The surface that this binder covered on its target, a CheW-like domain-containing protein from Gammaproteobacteria, was made of a beta strand with backbone available for pairing, together with the helices, strands and loops around it. Much of it was hydrophobic, with several charged side chains nearby. The binder was a minibinder of 67 residues.

Target sequence: MNQKFFNKFCTIERELSEEKGPFKLFALIELEEVPGQWDVVMSSKALPDRDMKTLRFVVNKIYAIVNQKEIVNVSRVIVLDVNEPFVIEIEKFLSRMHNPKEIFNCEIDELKIKQAHIIVSPVKDDAKILVNATTFNELVNRINQLENQHALQG

Starting binder sequence: MRPAYEFRILPVEVPDASEEGFRRALRAFAEALPPEFEVVEAVLRPQIIGGRTYVVVHAWTRRKDVQ

Folding the sequences together gives this model.
């Protein structure tokens, strides 16, 4: 994918989220059956999926930033409910794969995806893993106990 | 994916942006649209892409089971 094209959708996501609220999912998806074109797929509690006015608002934002030569690289613009099966399944997939920014040659919710760029992931990517002090000390003590058993002759 | 509404973009190569070219683009779009969807509104834009003539269909569609 052209980097300039991708960056424009990052801008679109930022402007939409600033105006309406944060996204659960915002991704550019190339389906295996539609090579060379991108579905713009998004999901947010702030964007009702059964409202044509919402879709018109999103499309108008895209047209404001993406020019006519670039828009032909888009196949569809789709707003999904946050509980839509695809949203649930892509979250599970991304969680298993440790929340990558790009995915390739996979099948999610019966859709064969050649490539996808994840601009906003539904997976909560907290860089910190928090363990309480008791649990941490128990794990350390068990590791030390096992090593001491190996090293000591009783 | 099962959205109630989709915005779809389909570039259709045509010999020229005549009335026949516009009809060809509409037919191609209708053939490509899944049968469970219907067109609410469409805009047809003639456009030159890579030296070739297109009519690009920009269409608002909805599932037929949505009011």
């Amino acid at each position: 994918m052209n980097q300039k094209f991708f960056n424009k959708f990052c801008t679109i996501e930022r402007e939409l989220s600033e105006e309406k609220g944060p996204f659960k999912l915002f991704a550019l998806i190339e389906l295996e059956e539609v090579p060379g074109q991108w579905d713009v797929v998004m999901s947010s509690k702030a964007l009702p999926d059964r409202d044509m006015k919402t879709l018109r608002f999103v499309v108008n934002k895209i047209y404001a930033i993406v020019n006519q030569k670039e828009i032909v690289n888009v196949s569809r613009v789709i707003v999904l409910d946050v509980n839509e099966p695809f949203v649930i399944e892509i979250e599970k997939f991304l969680s298993r794969m440790h929340n990558p920014k790009e995915i390739f040659n996979c099948e999610i919710d019966e859709l064969k995806i050649k490539q996808a760029h994840i601009i906003v992931s539904p997976v909560k990517d907290d860089a910190k893993i928090l363990v309480n002090a008791t649990t941490f000390n128990e794990l350390v003590n068990r590791i030390n106990q096992l090593e001491n058993q190996h090293a000591l002759q009783g | 994916m099962r959205p109630a509404y989709e915005f779809r973009i389909l570039p259709v190569e045509v010999p020229d942006a005549s009335e026949e070219g516009f009809r060809r683009a509409l037919r191609a779009f209708a053939e490509a649209l899944p049968p469970e969807f219907e067109v609410v509104e469409a805009v047809l834009r003639p456009q030159i892409i890579g030296g070739r003539t297109y009519v690009v269909v920009h269409a608002w569609t909805r599932r037929k089971d949505v009011q």

All structures and outcomes described here were predicted by a computational model, and none was tested experimentally.

At the start, the binder's first strand paired with the target through backbone hydrogen bonds, from Phe7 to target Val77 and from Ile9 to target Ser75. Its N-terminal loop and its second and third strands supplied further contacts. Each mutant was made from, and compared with, the best design up to that point, called the parent.

The first mutant combined p.Ala4Gln with p.Val56Met, and its predicted affinity was far lower. In the binder's N-terminal loop, Gln4 lay against target Arg50 as alanine had. On the third strand, Met56 met target Val72 as valine had. Both side chains had grown without changing partners, so the contacts did not explain the loss or show which mutation caused it. The starting design remained the parent.

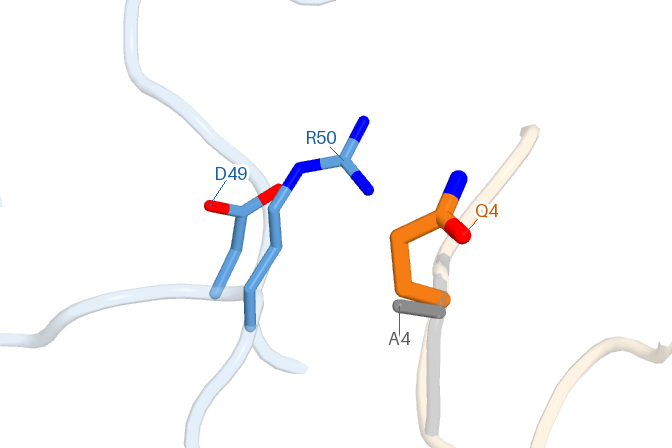
The p.Ala4Gln site, with the old side chain in gray, the new one in orange, and target Asp49 and Arg50 in blue. These views use one predicted model apiece and draw its polar contacts as dashes; the text follows the consensus of the predictions, so the two can differ.

With p.Ile9Leu, on the first strand, predicted binding was essentially unchanged. Isoleucine had rested against target Ile71 and Val74, whereas leucine touched Ile71 and Val72 and kept the backbone hydrogen bond to Ser75. Binder Gln47 also stopped packing against target Gln68. This hydrophobic patch appeared to accept either isomer, and the mutation was not kept.

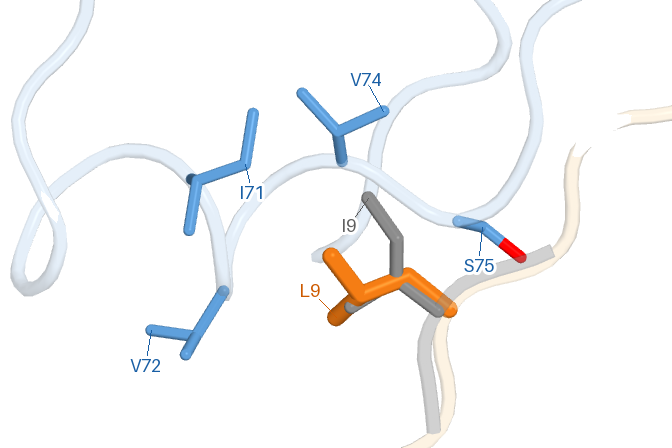
Binder mutation p.Ile9Leu beside target Ile71, Val72, Val74 and Ser75.

On the same strand, p.Phe7Ile reduced predicted binding. The phenylalanine ring had reached target Leu55, Val59, Tyr63 and Val77. Isoleucine retained Val59 and Val77, along with the backbone hydrogen bond, but lost Leu55 and Tyr63. Elsewhere, binder Arg63 came near target Arg50, another positive charge. Hydrophobic character alone was probably insufficient here, since the shorter, branched side chain could not span the same space. Phe7 stayed.

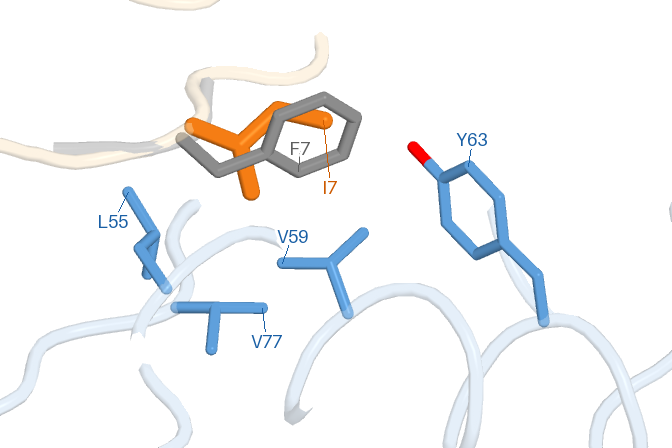
The p.Phe7Ile site among target Leu55, Val59, Tyr63 and Val77.

Made alone, p.Ala4Gln left predicted affinity about the same and was not adopted. Either residue lay against target Arg50. This helped to interpret the first mutant: because glutamine was tolerated by itself, the large loss probably came from p.Val56Met, or from the combination. A compact valine may have fitted against target Val72 better than a long, flexible methionine.

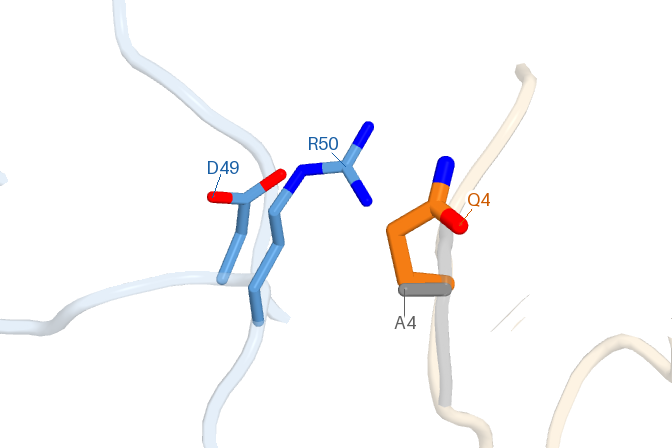
Binder mutation p.Ala4Gln with target Asp49 and Arg50.

The mutant carrying p.Arg2Lys was about as likely to bind as the parent, by the model. Arg2, in the N-terminal loop, had only grazed target Glu84, while Lys2 made a backbone hydrogen bond to it. The positive charge was conserved, and the added bond brought no evident benefit, so the parent was retained.

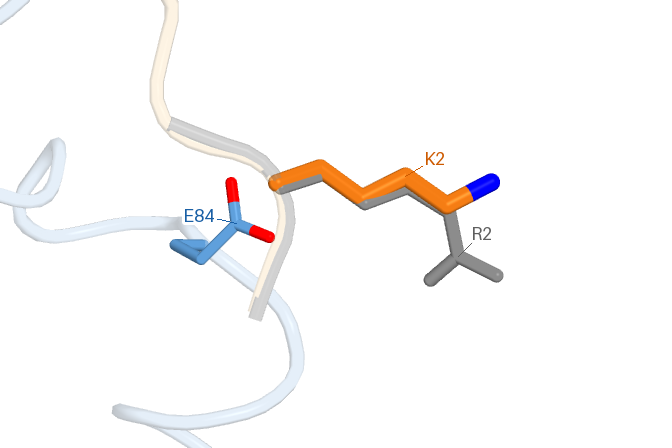
The p.Arg2Lys site next to target Glu84.

Next came p.Glu6Ala, on the first strand, and predicted binding was improved. Glutamate had formed a salt bridge with target Arg76. Alanine gave that up and only brushed target Leu55, Val77 and Ile78, while binder Phe7 lost its contact with Leu55. The contacts therefore offered no clear explanation. One possibility was that stripping water from the carboxylate cost more than the salt bridge repaid, a common problem for charges near hydrophobic surfaces. This mutant became the parent.

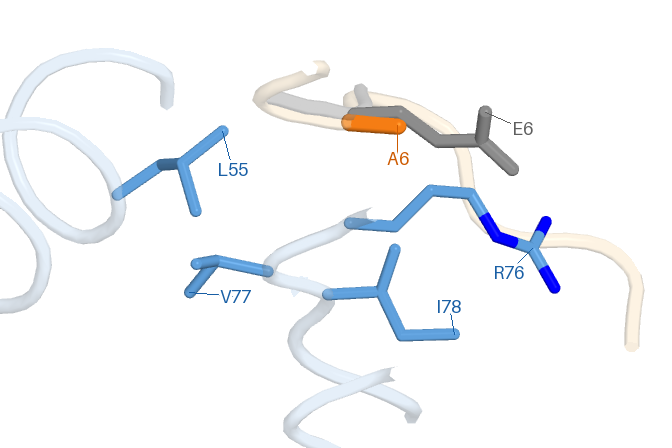
Binder mutation p.Glu6Ala with target Leu55, Arg76, Val77 and Ile78.

A mutant with both p.Tyr5Lys and p.Arg8Lys was expected to be a much weaker binder. On the first strand, Tyr5 had lain along target Arg50, Asp51 and Met52. Lys5 exchanged the Arg50 contact for one with Asp49, whose backbone it hydrogen bonded. Arg8 had pressed against target Arg76 despite their like charges, whereas Lys8 scarcely reached Ser75 and Arg76. Binder Ile49 also lost contact with target Val72. Removing the broad aromatic ring was a plausible cause, but the two mutations were not separated, and both were discarded.

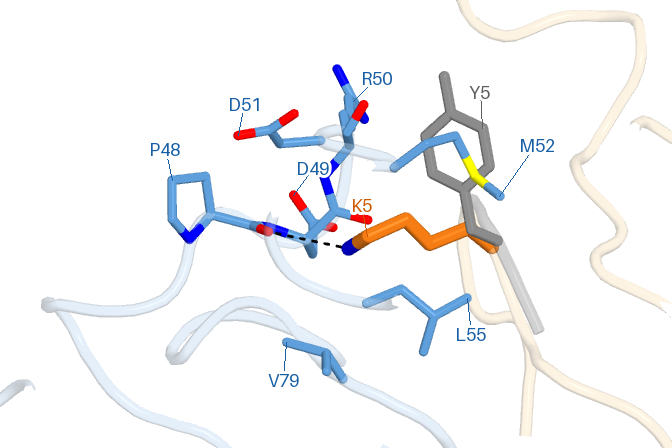
The p.Tyr5Lys site, with target residues including Asp49, Arg50, Asp51 and Met52.

Predicted affinity held roughly steady with p.Arg8Tyr. Tyrosine kept the contact with target Arg76 while removing the pairing of two positive charges. Such a pairing can look like an obvious defect, but it apparently cost little here, perhaps because water screened the charges. The parent kept Arg8.

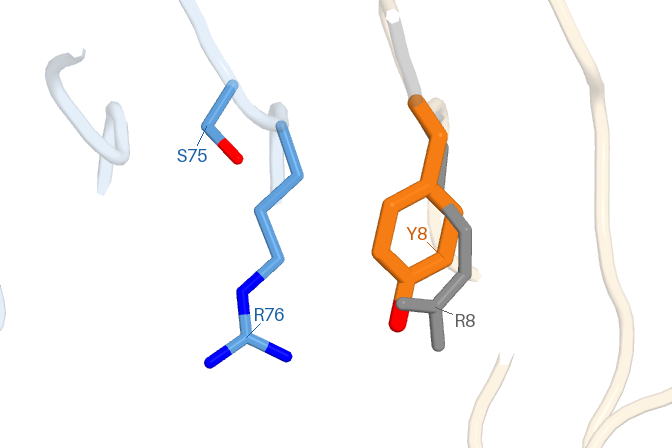
Binder mutation p.Arg8Tyr beside target Ser75 and Arg76.

On the third strand, p.Trp60Glu greatly reduced predicted binding. Tryptophan had covered the helical target residues Met52, Leu55, Arg56 and Val59. Glutamate still touched Met52 and Arg56 and made a salt bridge with the latter, but it lost Leu55 and Val59. Binder Phe7 regained its contact with Leu55. Neither gain seemed able to replace the large nonpolar face of the indole ring, and the mutant was dropped.

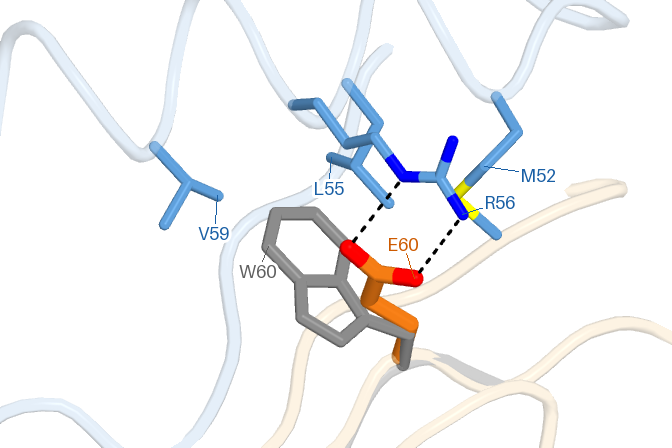
The p.Trp60Glu site against target Met52, Leu55, Arg56 and Val59.

Introducing p.Ala6Phe made no appreciable difference to predicted binding. Where alanine had hardly touched the target, phenylalanine leaned on target Arg76. Binder Phe7 again reached target Leu55, and the charge of binder Arg8 was no longer close to Arg76. That a small and a large uncharged residue fared alike suggested that the earlier gain came from removing glutamate, with size mattering little. Ala6 was retained.

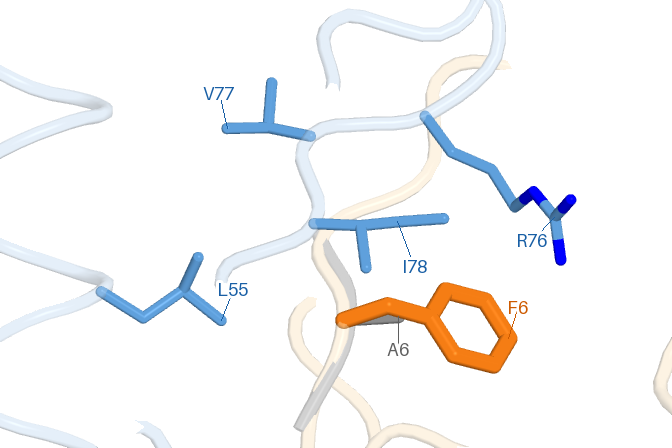
Binder mutation p.Ala6Phe near target Leu55, Arg76, Val77 and Ile78.

When p.Arg2Lys was tried on the parent carrying Ala6, predicted affinity was effectively unchanged. This time arginine already made the backbone hydrogen bond to target Glu84, and lysine preserved it. A bond made through the backbone need not depend on the side chain, which fitted both results at this position. Arg2 stayed.

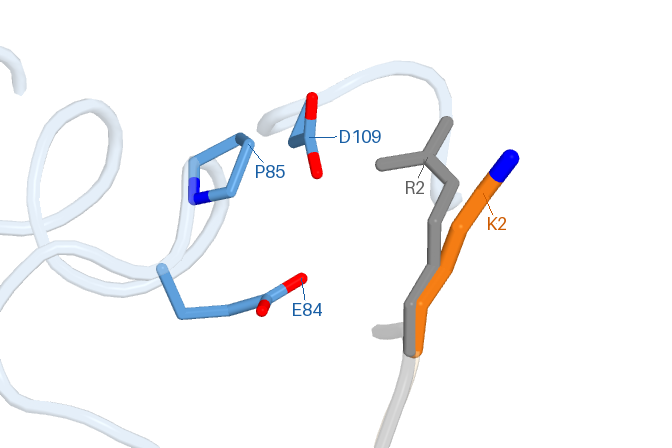
The p.Arg2Lys site with target Glu84, Pro85 and Asp109.

In the binder's first helix, p.Phe22His gave a design that was more likely to bind, by the model. Neither residue made a consistent contact with the target, so the interface contacts did not account for the gain. The smaller, more polar ring may have suited the binder's own fold better, though this was only an inference. The mutation was carried forward alongside p.Glu6Ala.

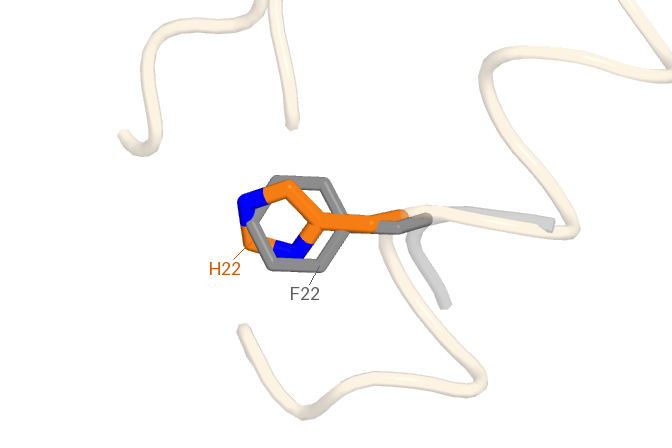
Binder mutation p.Phe22His, with no target residue near enough to be drawn.

The p.Trp60Lys mutant was far less likely to bind, by the model. In the parent, the tryptophan lay against target Met52, Leu55 and Arg56. With lysine, the binder could not be placed reliably on the target, so no new contacts could be assigned. Repulsion from Arg56 might have contributed, but side chains of both charges had now fared badly here, making loss of the aromatic surface the simpler explanation. Trp60 was kept.

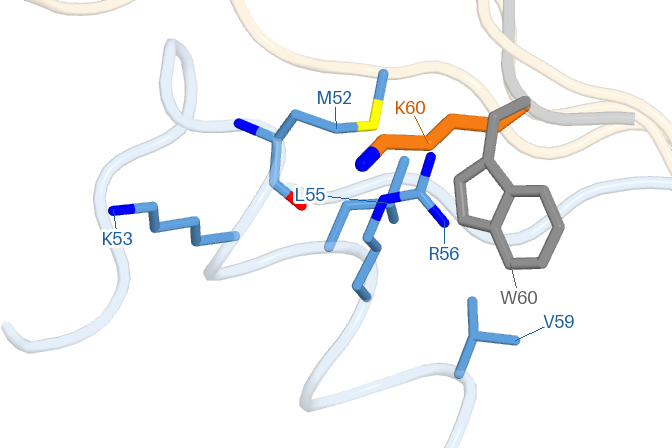
The p.Trp60Lys mutant laid onto the parent's pose, with target Met52, Lys53, Leu55, Arg56 and Val59.

At the N terminus, p.Met1Asp lowered predicted affinity sharply. Methionine had nestled among target Val41, Ile78, Leu80, Phe86 and Leu111, whereas aspartate reached only Leu80 and Leu111. A short, charged side chain was presumably a poor match for this hydrophobic cluster, which a flexible, nonpolar one could fill. Even a terminal loop residue could apparently serve as an anchor, and Met1 remained.

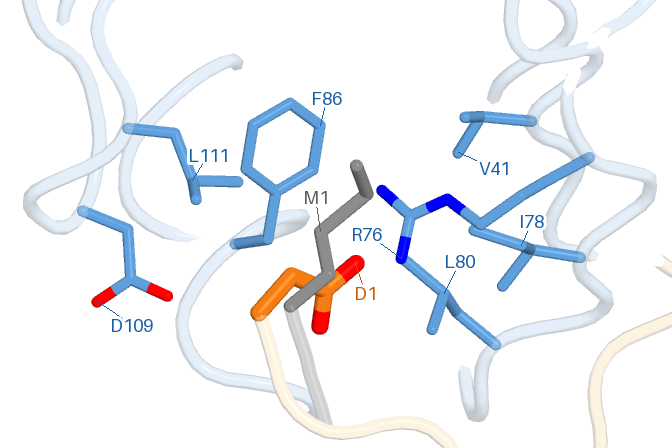
The p.Met1Asp site, with target residues including Val41, Ile78, Leu80, Phe86 and Leu111.

Together, p.Leu26Phe and p.Ala30Leu improved predicted binding. Both positions lay in the first helix, and neither had a persistent target contact before or after. Larger hydrophobic side chains might have tightened the binder's own packing and steadied its binding strands, but the contacts could not establish this, and neither mutation could be credited alone. Both entered the parent.

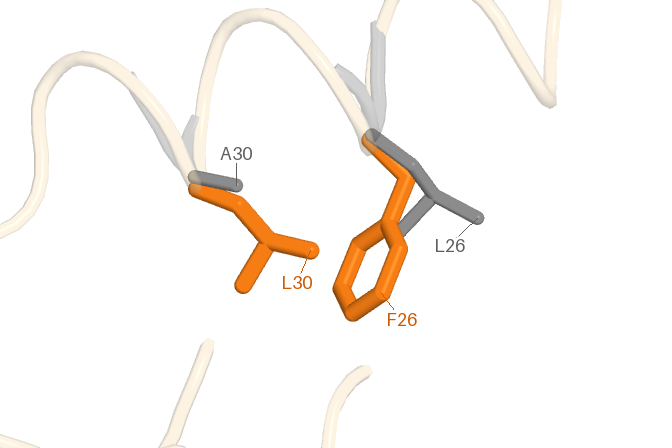
Binder mutations p.Leu26Phe and p.Ala30Leu, with no target residue close enough to appear.

Pairing p.Tyr5His with p.Ile9Glu produced what was expected to be a far weaker binder. His5 kept the tyrosine's contacts with target Arg50, Asp51 and Met52. Glu9 touched target Val72 but lost Ile71, Val74 and the backbone hydrogen bond to Ser75. Binder Gln47 also lost its hydrogen bond to the backbone of target Gln68, and binder Arg63 was no longer near target Arg50. A charge on the hydrophobic patch may have loosened that end of the strand pairing, although histidine could also have contributed. Neither mutation was kept.

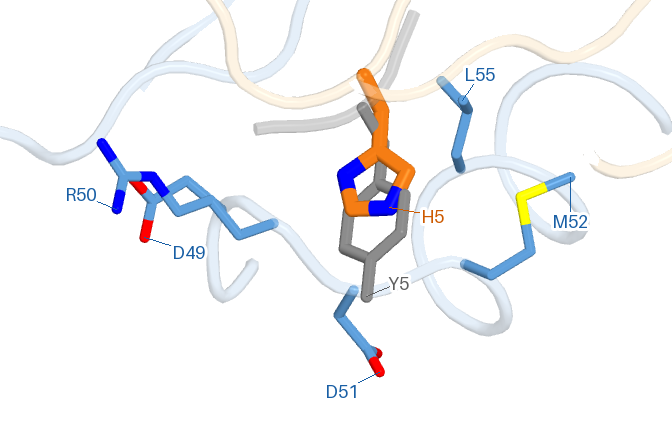
The p.Tyr5His site with target Asp49, Arg50, Asp51, Met52 and Leu55.

With p.Arg8Met, predicted binding stayed about level with the parent's, and the mutation was not adopted. Methionine rested on target Arg76 as arginine had, without the like charge. As with tyrosine, relieving that apparent repulsion made little difference.

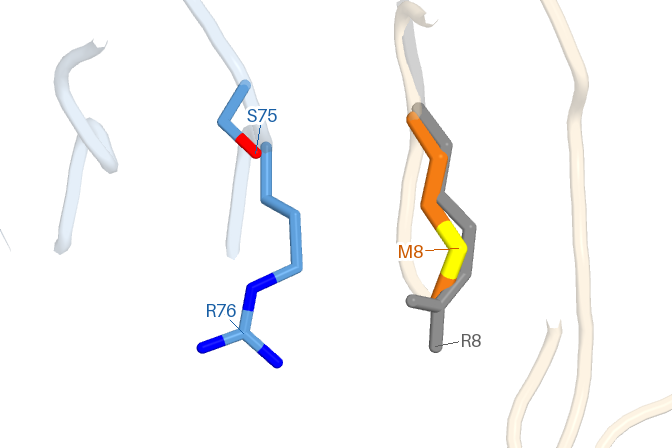
Binder mutation p.Arg8Met next to target Ser75 and Arg76.

The best design overall carried p.Glu6Ala, p.Phe22His, p.Leu26Phe and p.Ala30Leu. Its predicted affinity was far higher than that of the starting design, and its interface was modelled with confidence.

Final binder sequence: MRPAYAFRILPVEVPDASEEGHRRAFRAFLEALPPEFEVVEAVLRPQIIGGRTYVVVHAWTRRKDVQ

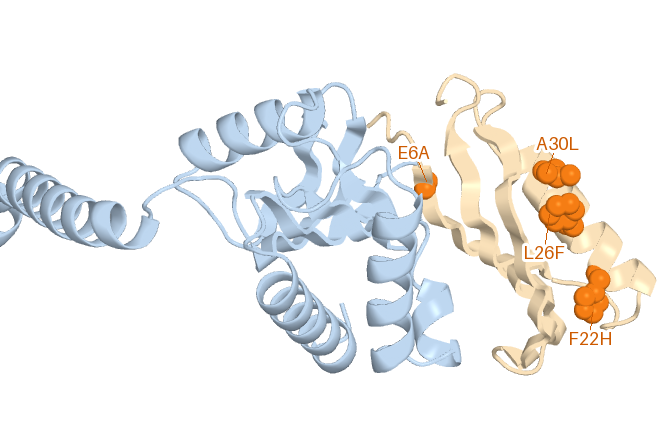
The whole final complex, with the target in pale blue, the binder in pale orange, and side chains that differ from the start as orange spheres.

Against this target, the predictions favored a binder strand paired with target Ser75 and Val77 and supported by well-fitted hydrophobic side chains. The clearest preferences were for a long nonpolar Met1 in the cluster around target Ile78 and Phe86, an aromatic Phe7 reaching target Val59 and Tyr63, and a broad Trp60 over target Met52, Leu55 and Arg56. Binder position 9 accepted isoleucine or leucine. Double mutants gave less direct support for keeping Tyr5 and a compact Val56. Binder Glu41, Gln47 and His58 made polar contacts with target Arg56, Gln68 and Tyr63, respectively, but their importance went untested.

The predictions also favored an uncharged residue at binder position 6 and, away from the interface, His22 and the pair Phe26 and Leu30. Positions 2, 4 and 8 tolerated the single mutations tried, without benefit. The changes to avoid, by the model, were shrinking the hydrophobic anchors or replacing them with charged residues, even when a new salt bridge formed in exchange.